User: The target is an aldo/keto reductase from the Terrabacteria group: MKEIVLGKTKICVPQNGFGALPIQRVSHEKAKELLIKAYEGGMRFFDTARAYSDSEEKIGAAFEGIPRENYILNSKTMAKTPEDFWKDLESSLSNLKTDYIDVYQFHCANQVYKPNDSTGMYEAMLEAKKQGKIRHIGITAHKLGVAKEAIASDLYETLQFPLSYLSSEKELELISMCKEHDIGYIAMKGLAGGLINQSVPAMAFMQQFDNVIPIWGIQKESELKEWLSFMDKTPKMDEEIKHFIEKEKKELAKDFCRGYTAAGKMACKHFL

The starting binder is a nanobody: EVQLVESGGGLVQAGGSLRLSCVASGITLSEDMNAWYRQPPGNERDWVATIEFLLIEYADSVKGRFTVSRDNAKNTLYLQMNSLEPEDTATYYCWDMGSQIWGQGTLVTVSS

Co-folded model of the target and the binder:
């Protein structure tokens, strides 16, 4: 598995990250097993959020005793005021059992926070960085306009945004925009919320990019074993995989529209 | 004020059915992710089911017996529970990721 540099953060990790949202669905004992196996298998980038109930606590407990500098913690806040920002950050530090987070993000952002805006939120990030409680400032967005504005601002060192081989051409442009701005791209929803059920094409797609780290949602040992199997032999985009992807896109488009017609057009309304 | 309020719990005999409701107020239930969890007496909270967009996932212990659904017009998340077993006895909670809010829970007791 190749390592990538996450833009101007200079974070360098294998291109295979652990998405910790789904570990809120398992026991503390199972979460510890998954997290330790992921680390022992070579994963070094662990994505969580204050919003993921007990996910942070599970990571903090599991990694107690591993030197903190050996892995990267990426967390997020949904706070909309500086007061709530500090509450979230202090809770995250406590839950993760650490005095710093490598990348701290605004979670599901609907606006790009900037210095001297009316919110004070970007100043809170800067102060947290000055205090050494976070190392890098990032943003998670789900809307293309927000993502483009965040990149153009040069205020954020990472962008977390959906990415899969089902992404539109306009969404794929975000990858090159991040590269031009030396911004690390954290790819969430690499299985498109379950529309993609084949891990080999999903990984082969991500492997094509030098500035992208995929984070895979993991709650089962079988899932983890599959993603870890790619550490030794990483799938590469070839003609067979390209043909599979093209065929799958055609079949999904037909089923989506047929299902939309049967289910009252909801799927086509939310397309893209 | 943002709230999630569960209802529909109660005492039911093994093999019976219940339908739980979770009504949101002060927010619109997220189209991103909502979930049901349960806490058996004296035990940790267990995941039951998640609904996100078109994807619905179930814990292995309830698959085929429980069905989650969402009615956006009523701002309500549902859990249809069929073929109930004594092991299903728990307080059931709904959760909304967007608001970070849990309901207060509704107790389900399944008698043998």
């Amino acid at each position: 598995m190749k390592e990538i540099v996450l833009g101007k953060t200079k974070i360098c990790v294998p291109q295979n990250g652990f998405g910790a949202l789904p570990i809120q669905r398992v026991s503390h004992e199972k979460a510890k097993e998954l997290l330790i196996k992921a680390y022992e298998g070579g994963m070094r980038f662990f994505d969580t959020a204050r919003a993921y109930s007990d996910s942070e606590e599970k990571i903090g407990a599991a990694f107690e005793g591993i030197p903190r500098e050996n892995y990267i913690l990426n967390s997020k806040t949904m706070a909309k005021t500086p007061e709530d920002f500090w509450k979230d950050l202090e809770s995250s530090l406590s839950n993760l059992k650490t005095d710093y987070i490598d990348v701290y993000q605004f979670h599901c952002a609907n606006q790009v926070y900037k210095p001297n805006d009316s919110t004070g939120m970007y100043e809170a990030m800067l102060e947290a960085k000055k205090q050494g409680k976070i190392r890098h400032i990032g943003i998670t967005a789900h809307k293309l306009g927000v993502a483009k504005e965040a990149i153009a601002s040069d205020l954020y060192e990472t962008l977390q945004f959906p990415l899969s081989y089902l992404s539109s051409e306009k969404e794929l442009e975000l990858i090159s925009m991040c590269k031009e701005h030396d911004i690390g791209y954290i790819a969430m929803k690499g299985l498109a919320g379950g529309l993609i059920n084949q891990s080999v094409p999903a990984m082969a797609f991500m492997q094509q990019f030098d500035n992208v780290i995929p984070i895979w949602g993991i709650q089962k040992e079988s899932e983890l074993k599959e993603w870890l199997s790619f550490m030794d032999k990483t799938p590469k985009m070839d003609e067979e995989i390209k043909h599979f992807i093209e065929k799958e896109k055609k079949e999904l488009a037909k089923d989506f529209c047929r299902g939309y017609t049967a289910a009252g057009k909801m799927a086509c309304k939310h397309f893209l | 004020e943002v709230q999630l309020v569960e209802s529909g719990g109660g005492l039911v005999q093994a093999g019976g059915s219940l339908r739980l409701s979770c009504v949101a107020s002060g927010i619109t239930l997220s189209e991103d992710m909502n979930a049901w969890y349960r806490q058996p007496p004296g035990n940790e909270r267990d995941w039951v089911a998640t609904i996100e967009f078109l994807l619905i996932e179930y814990a292995d212990s309830v698959k085929g017996r429980f069905t989650v659904s969402r009615d956006n017009a009523k701002n309500t998340l549902y859990l249809q529970m069929n073929s109930l077993e004594p092991e299903d006895t728990a307080t059931y909670y709904c959760w909304d990721m967007g608001s970070q809010i849990w309901g207060q829970g509704t107790l389900v007791t399944v008698s043998s």

How does it sit on the target?

Expert: Every structure and effect described here is computed, not measured. Numbering runs sequentially along each chain, without an antibody scheme.

In the binder's CDR2 loop, Glu52 and Glu57 form salt bridges with target Lys189 and Arg25, while Leu54 and Leu55 rest against target Phe256 and Gly193. Met33 in CDR1 meets target Leu21, and framework Trp47 lies against target Arg25. In CDR3, Met97 and Gln100 contact target Tyr52 and Ala51.

User: With that as the baseline, the binder substitution Leu54Thr would impair recognition. True?

Expert: True, recognition is predicted to suffer. Leu54 lies against target Phe256, and the smaller, more polar threonine may cover that ring less well. The mutant cannot be placed reliably, so this is only an inference. Leucine stays.

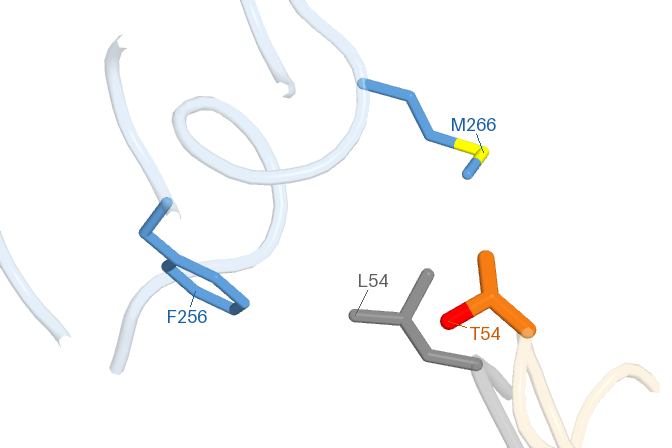
Leu54Thr laid onto the earlier pose near target Phe256 and Met266, with the old side chain gray, the new one orange and target residues blue. The close-ups each come from a single predicted structure, whose polar contacts are dashed; the text counts only contacts that most of the models share.

User: Is the nanobody a worse binder after Asp32Tyr?

Expert: No, it is predicted to bind better. Asp32 in CDR1 has no stable partner, whereas tyrosine settles against target Met78 and Cys108 as the pose shifts. An aromatic ring plausibly suits those sulfur-containing side chains better than a short, charged group does. This mutant becomes the baseline.

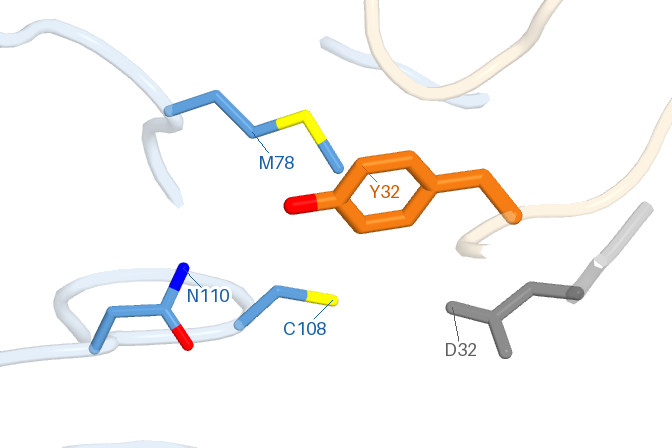
Asp32Tyr beside target Met78, Cys108 and Asn110.

User: Does Gly98Ser compromise binding relative to that baseline?

Expert: No, predicted binding roughly matches it. Either residue at this CDR3 position only grazes target Met78. The pose moves and binder Trp95 meets target Ser53, but without a net benefit, so glycine stays.

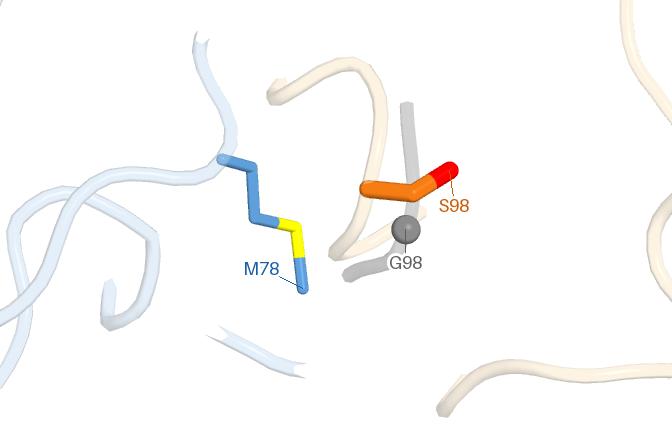
Gly98Ser beside target Met78.

User: Does Phe53Glu enhance binding?

Expert: Yes, it enhances modelled binding. Phe53 in CDR2 leans on target Met266, while the glutamate finds no lasting contact, so the local contacts do not explain the gain. The binder also shifts, perhaps into a better overall fit. Glu53 joins Tyr32 in the baseline.

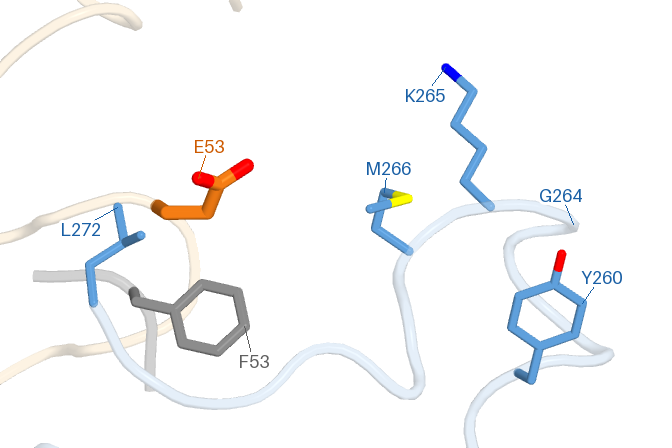
Phe53Glu with target Tyr260, Lys265, Met266 and Leu272.

User: Is Met33Gln likely to hurt the interaction?

Expert: No, the predicted interaction stays about the same. Methionine's packing against target Leu21 gives way to light contact with Leu21, Gln24 and Arg25. Binder Tyr32 regains target Cys108, a contact absent from the current baseline, which may offset the loss. The substitution is not kept.

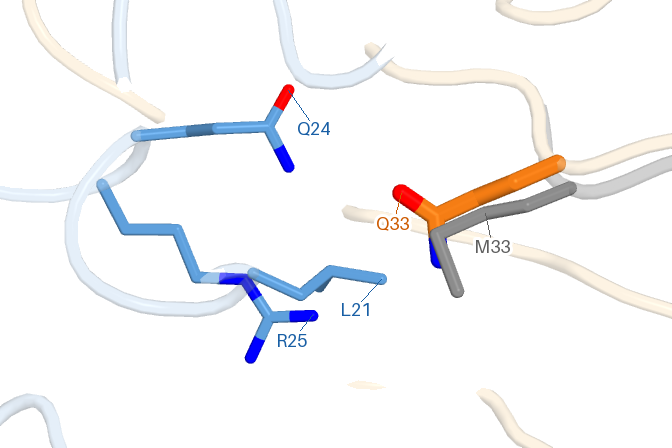
Met33Gln near target Leu21, Gln24 and Arg25.

User: Met33Gln + Leu54Gly + Leu55Ile would impair recognition. True?

Expert: Not true; predicted recognition holds steady. Gln33 again brushes its target neighbors, and binder Tyr32 reaches target Cys108. Leu54, which in this baseline lies against target Met266 and Lys269, becomes a glycine with no stable contact. Ile55 keeps leucine's place on target Gly193, while binder Glu52 loses its bridge to target Lys189. Gains and losses may cancel, and the baseline stands.

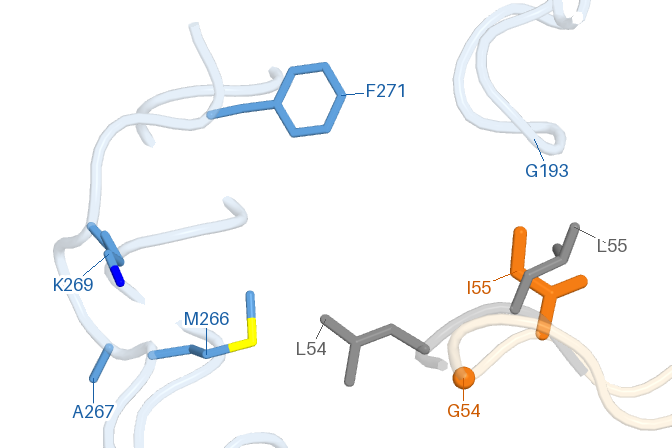
Leu54Gly + Leu55Ile with target Gly193, Met266, Lys269 and Phe271.

User: Is the nanobody a worse binder after Leu55Ile alone?

Expert: No, it is expected to bind about as well. Although the pose shifts, both isomers sit against target Gly193. Glycine leaves its backbone accessible, and either hydrophobic shape seems able to cover it. Leu55 stays.

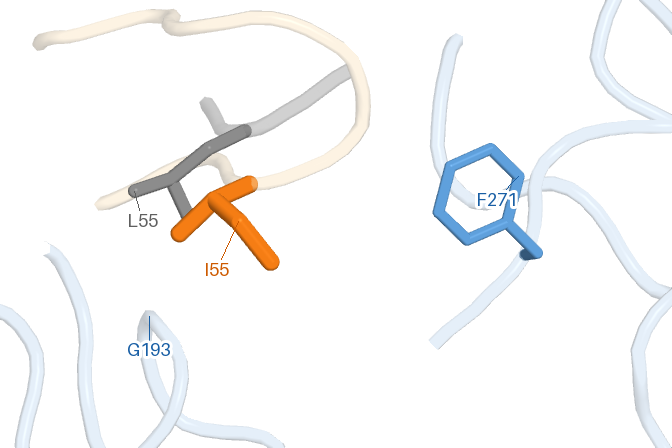
Leu55Ile near target Gly193 and Phe271.

User: Does Met33Gln + Asn34Thr + Ile56Pro compromise binding?

Expert: No, it is a predicted improvement. Gln33 trades packing on target Leu21 for glancing contacts, as before. Binder positions 34 in CDR1 and 56 in CDR2 have no steady partner before or after. The gains appear elsewhere as the pose changes: binder Tyr32 meets target Cys108, Glu53 bridges to target Lys189, and Leu54 settles on target Leu195.

Proline restricts the backbone and threonine branches close to it, so they may reshape the loops. Met33Gln alone is neutral, but no single substitution can be credited here. All three enter the baseline.

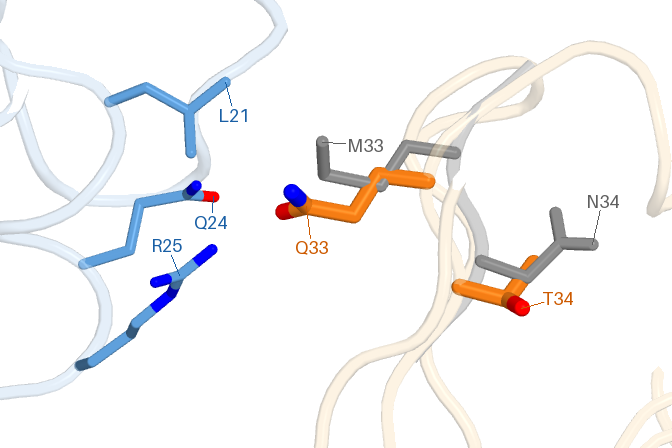
Met33Gln + Asn34Thr near target Leu21, Gln24 and Arg25.

User: Does Glu57Tyr enhance binding?

Expert: No, it reduces predicted binding. The salt bridge to target Arg25 is replaced by a hydrogen bond to the backbone of target Gly193. The binder moves, and its Glu52, Leu54 and Leu55 lose target Lys189, Leu195 and Gly194, respectively. The charge pair probably helps hold all of CDR2 in place, and Glu57 is retained.

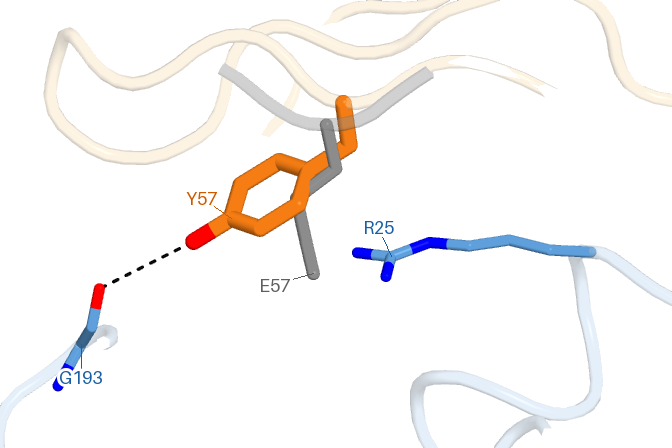
Glu57Tyr with target Arg25 and Gly193.

User: Is Leu55Lys likely to hurt the interaction?

Expert: Yes, it is predicted to hurt. Leu55 now rests on target Gly194, whereas lysine only skims Gly193 and Gly194, and binder Leu54 loses target Leu195. Given the earlier tolerance for isoleucine, this stretch of backbone seems to prefer a branched hydrophobic neighbor to a flexible, charged one. Leucine stays.

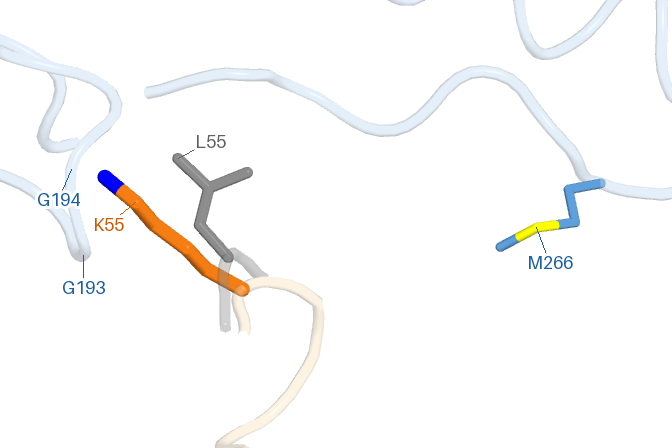
Leu55Lys near target Gly193, Gly194 and Met266.

User: Leu54Ser would impair recognition. True?

Expert: Not true; computed recognition is about level. Serine gives up the contact with target Leu195, and binder Leu55 comes off target Gly194, so those contacts appear dispensable here. Threonine's earlier cost may therefore reflect the starting pose rather than a general need for leucine. The baseline is unchanged.

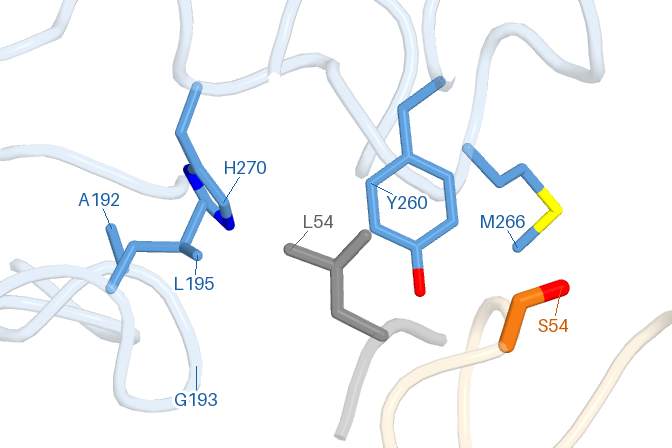
Leu54Ser with target Ala192, Gly193, Leu195 and Met266.

User: Is the nanobody a worse binder after Gln100Arg?

Expert: Yes, it is predicted to bind far worse. Gln100 sits against target Ala51. Arginine keeps that contact and adds a salt bridge to target Asp88, while binder Thr50 gains packing on target Arg25. However, the new arginine also presses against target Arg50, and repulsion between the two positive charges may outweigh those additions. Gln100 stays.

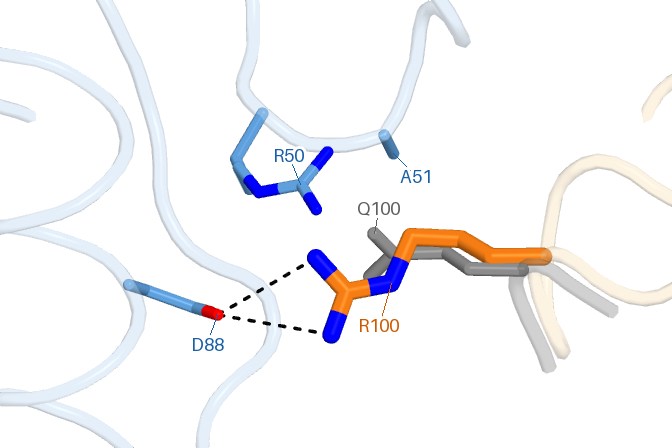
Gln100Arg with target Arg50, Ala51 and Asp88.

User: Does Trp95Ile compromise binding?

Expert: Yes, severely, according to the prediction. In the baseline, this CDR3 tryptophan lies against target Ser53. Isoleucine lacks the broad ring, which may both cover the target and support the binder's loop. No dependable pose emerges for the mutant, so the cause is uncertain. Tryptophan is kept.

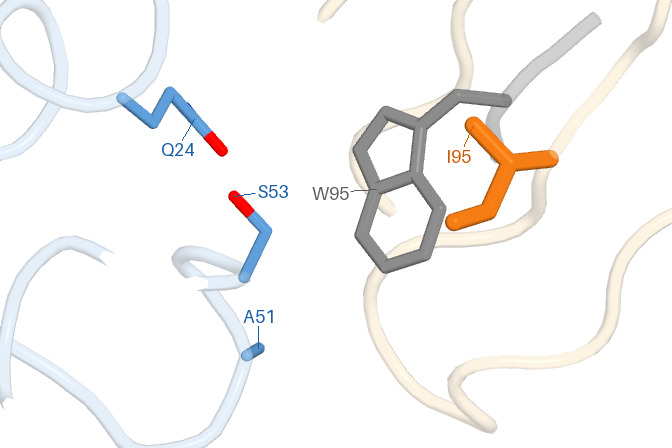
Trp95Ile near target Gln24, Ala51 and Ser53.

User: Does Leu54Gln + Leu55Ser + Gln100Glu enhance binding?

Expert: No, it greatly reduces expected binding. The original residues contact target Leu195, Gly194 and Ala51, respectively, but the mutant's placement is too uncertain to assign new contacts. Making both leucines polar while adding a charge in CDR3 may weaken two patches at once, though the effects cannot be separated. None is carried forward.

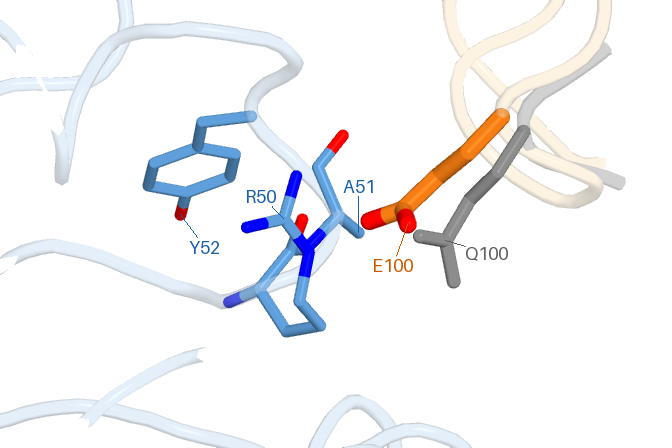
Gln100Glu laid onto the earlier pose near target Arg50, Ala51 and Tyr52.

User: Is Tyr32Gly + Thr50Ser + Glu53His likely to hurt the interaction?

Expert: Yes, the predicted damage is large. Gly32 has no ring to lay against target Met78 and Cys108, and His53 loses the bridge to target Lys189. Binder position 50 in CDR2 only brushes target Arg25 either way. Binder Leu54 also leaves target Leu195, and Leu55 slides from target Gly194 to Gly193. Losing the ring and the charge pair is a plausible cause, although neither is isolated here. The baseline stands.

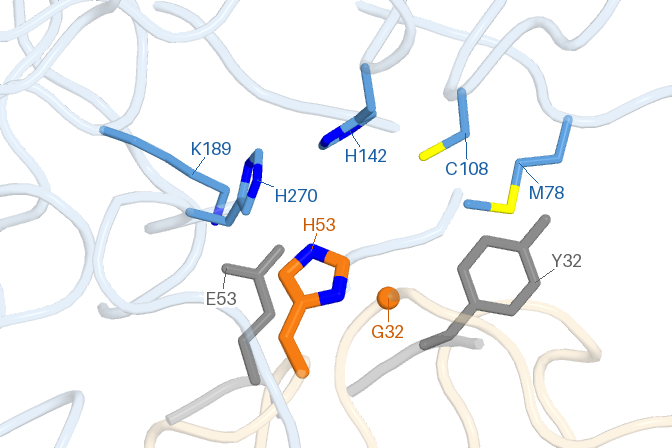
Tyr32Gly + Glu53His with target Met78, Cys108 and Lys189.

User: Leu54Val would impair recognition. True?

Expert: Not true; modelled recognition stays steady. Valine is shorter but still hydrophobic, and it preserves the contact with target Leu195. With no clear gain, Leu54 remains.

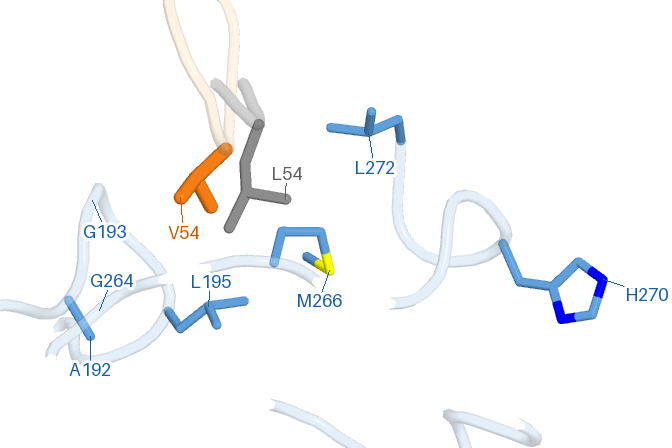
Leu54Val with target Ala192, Gly193, Leu195 and Met266.

User: Which design is best overall?

Expert: The one carrying Asp32Tyr + Met33Gln + Asn34Thr + Phe53Glu + Ile56Pro. It is predicted to bind far better than the start, with moderate confidence in its modelled interface.

Its sequence is: EVQLVESGGGLVQAGGSLRLSCVASGITLSEYQTAWYRQPPGNERDWVATIEELLPEYADSVKGRFTVSRDNAKNTLYLQMNSLEPEDTATYYCWDMGSQIWGQGTLVTVSS

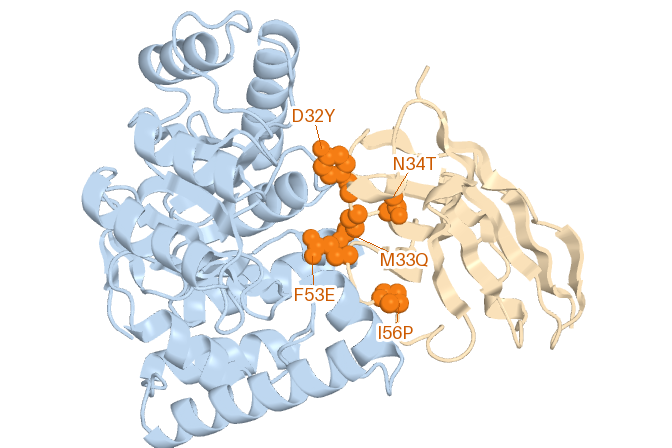
The whole final complex, with the target pale blue, the binder pale orange and side chains that differ from the start as orange spheres.

User: What does this target want from a binder?

Expert: The predictions favor acidic side chains facing the target's basic ones: binder Glu52 and Glu53 at Lys189, and binder Glu57 at Arg25. Framework Asp60 also pairs with target Lys220, although binder Lys63 puts a like charge nearby; neither position is tested.

They also favor aromatic and hydrophobic packing: binder Tyr32 on target Met78 and Cys108, Trp95 on target Ser53, and a branched hydrophobic residue at 55 over target Gly193 or Gly194. Neutral Gln100 suits the spot by target Ala51. Binder Trp47 on target Arg25, and Met97 on target Ala51, Tyr52 and Met78, complete the interface but are never varied.

Binder Gln33, Thr34 and Pro56 are favored as a set, possibly through loop shape, and in that setting position 54 accepts leucine, valine or serine. The predictions argue against a positive charge at binder position 55 or 100, trading away the salt bridge at 57, and removing the rings at 32 or 95.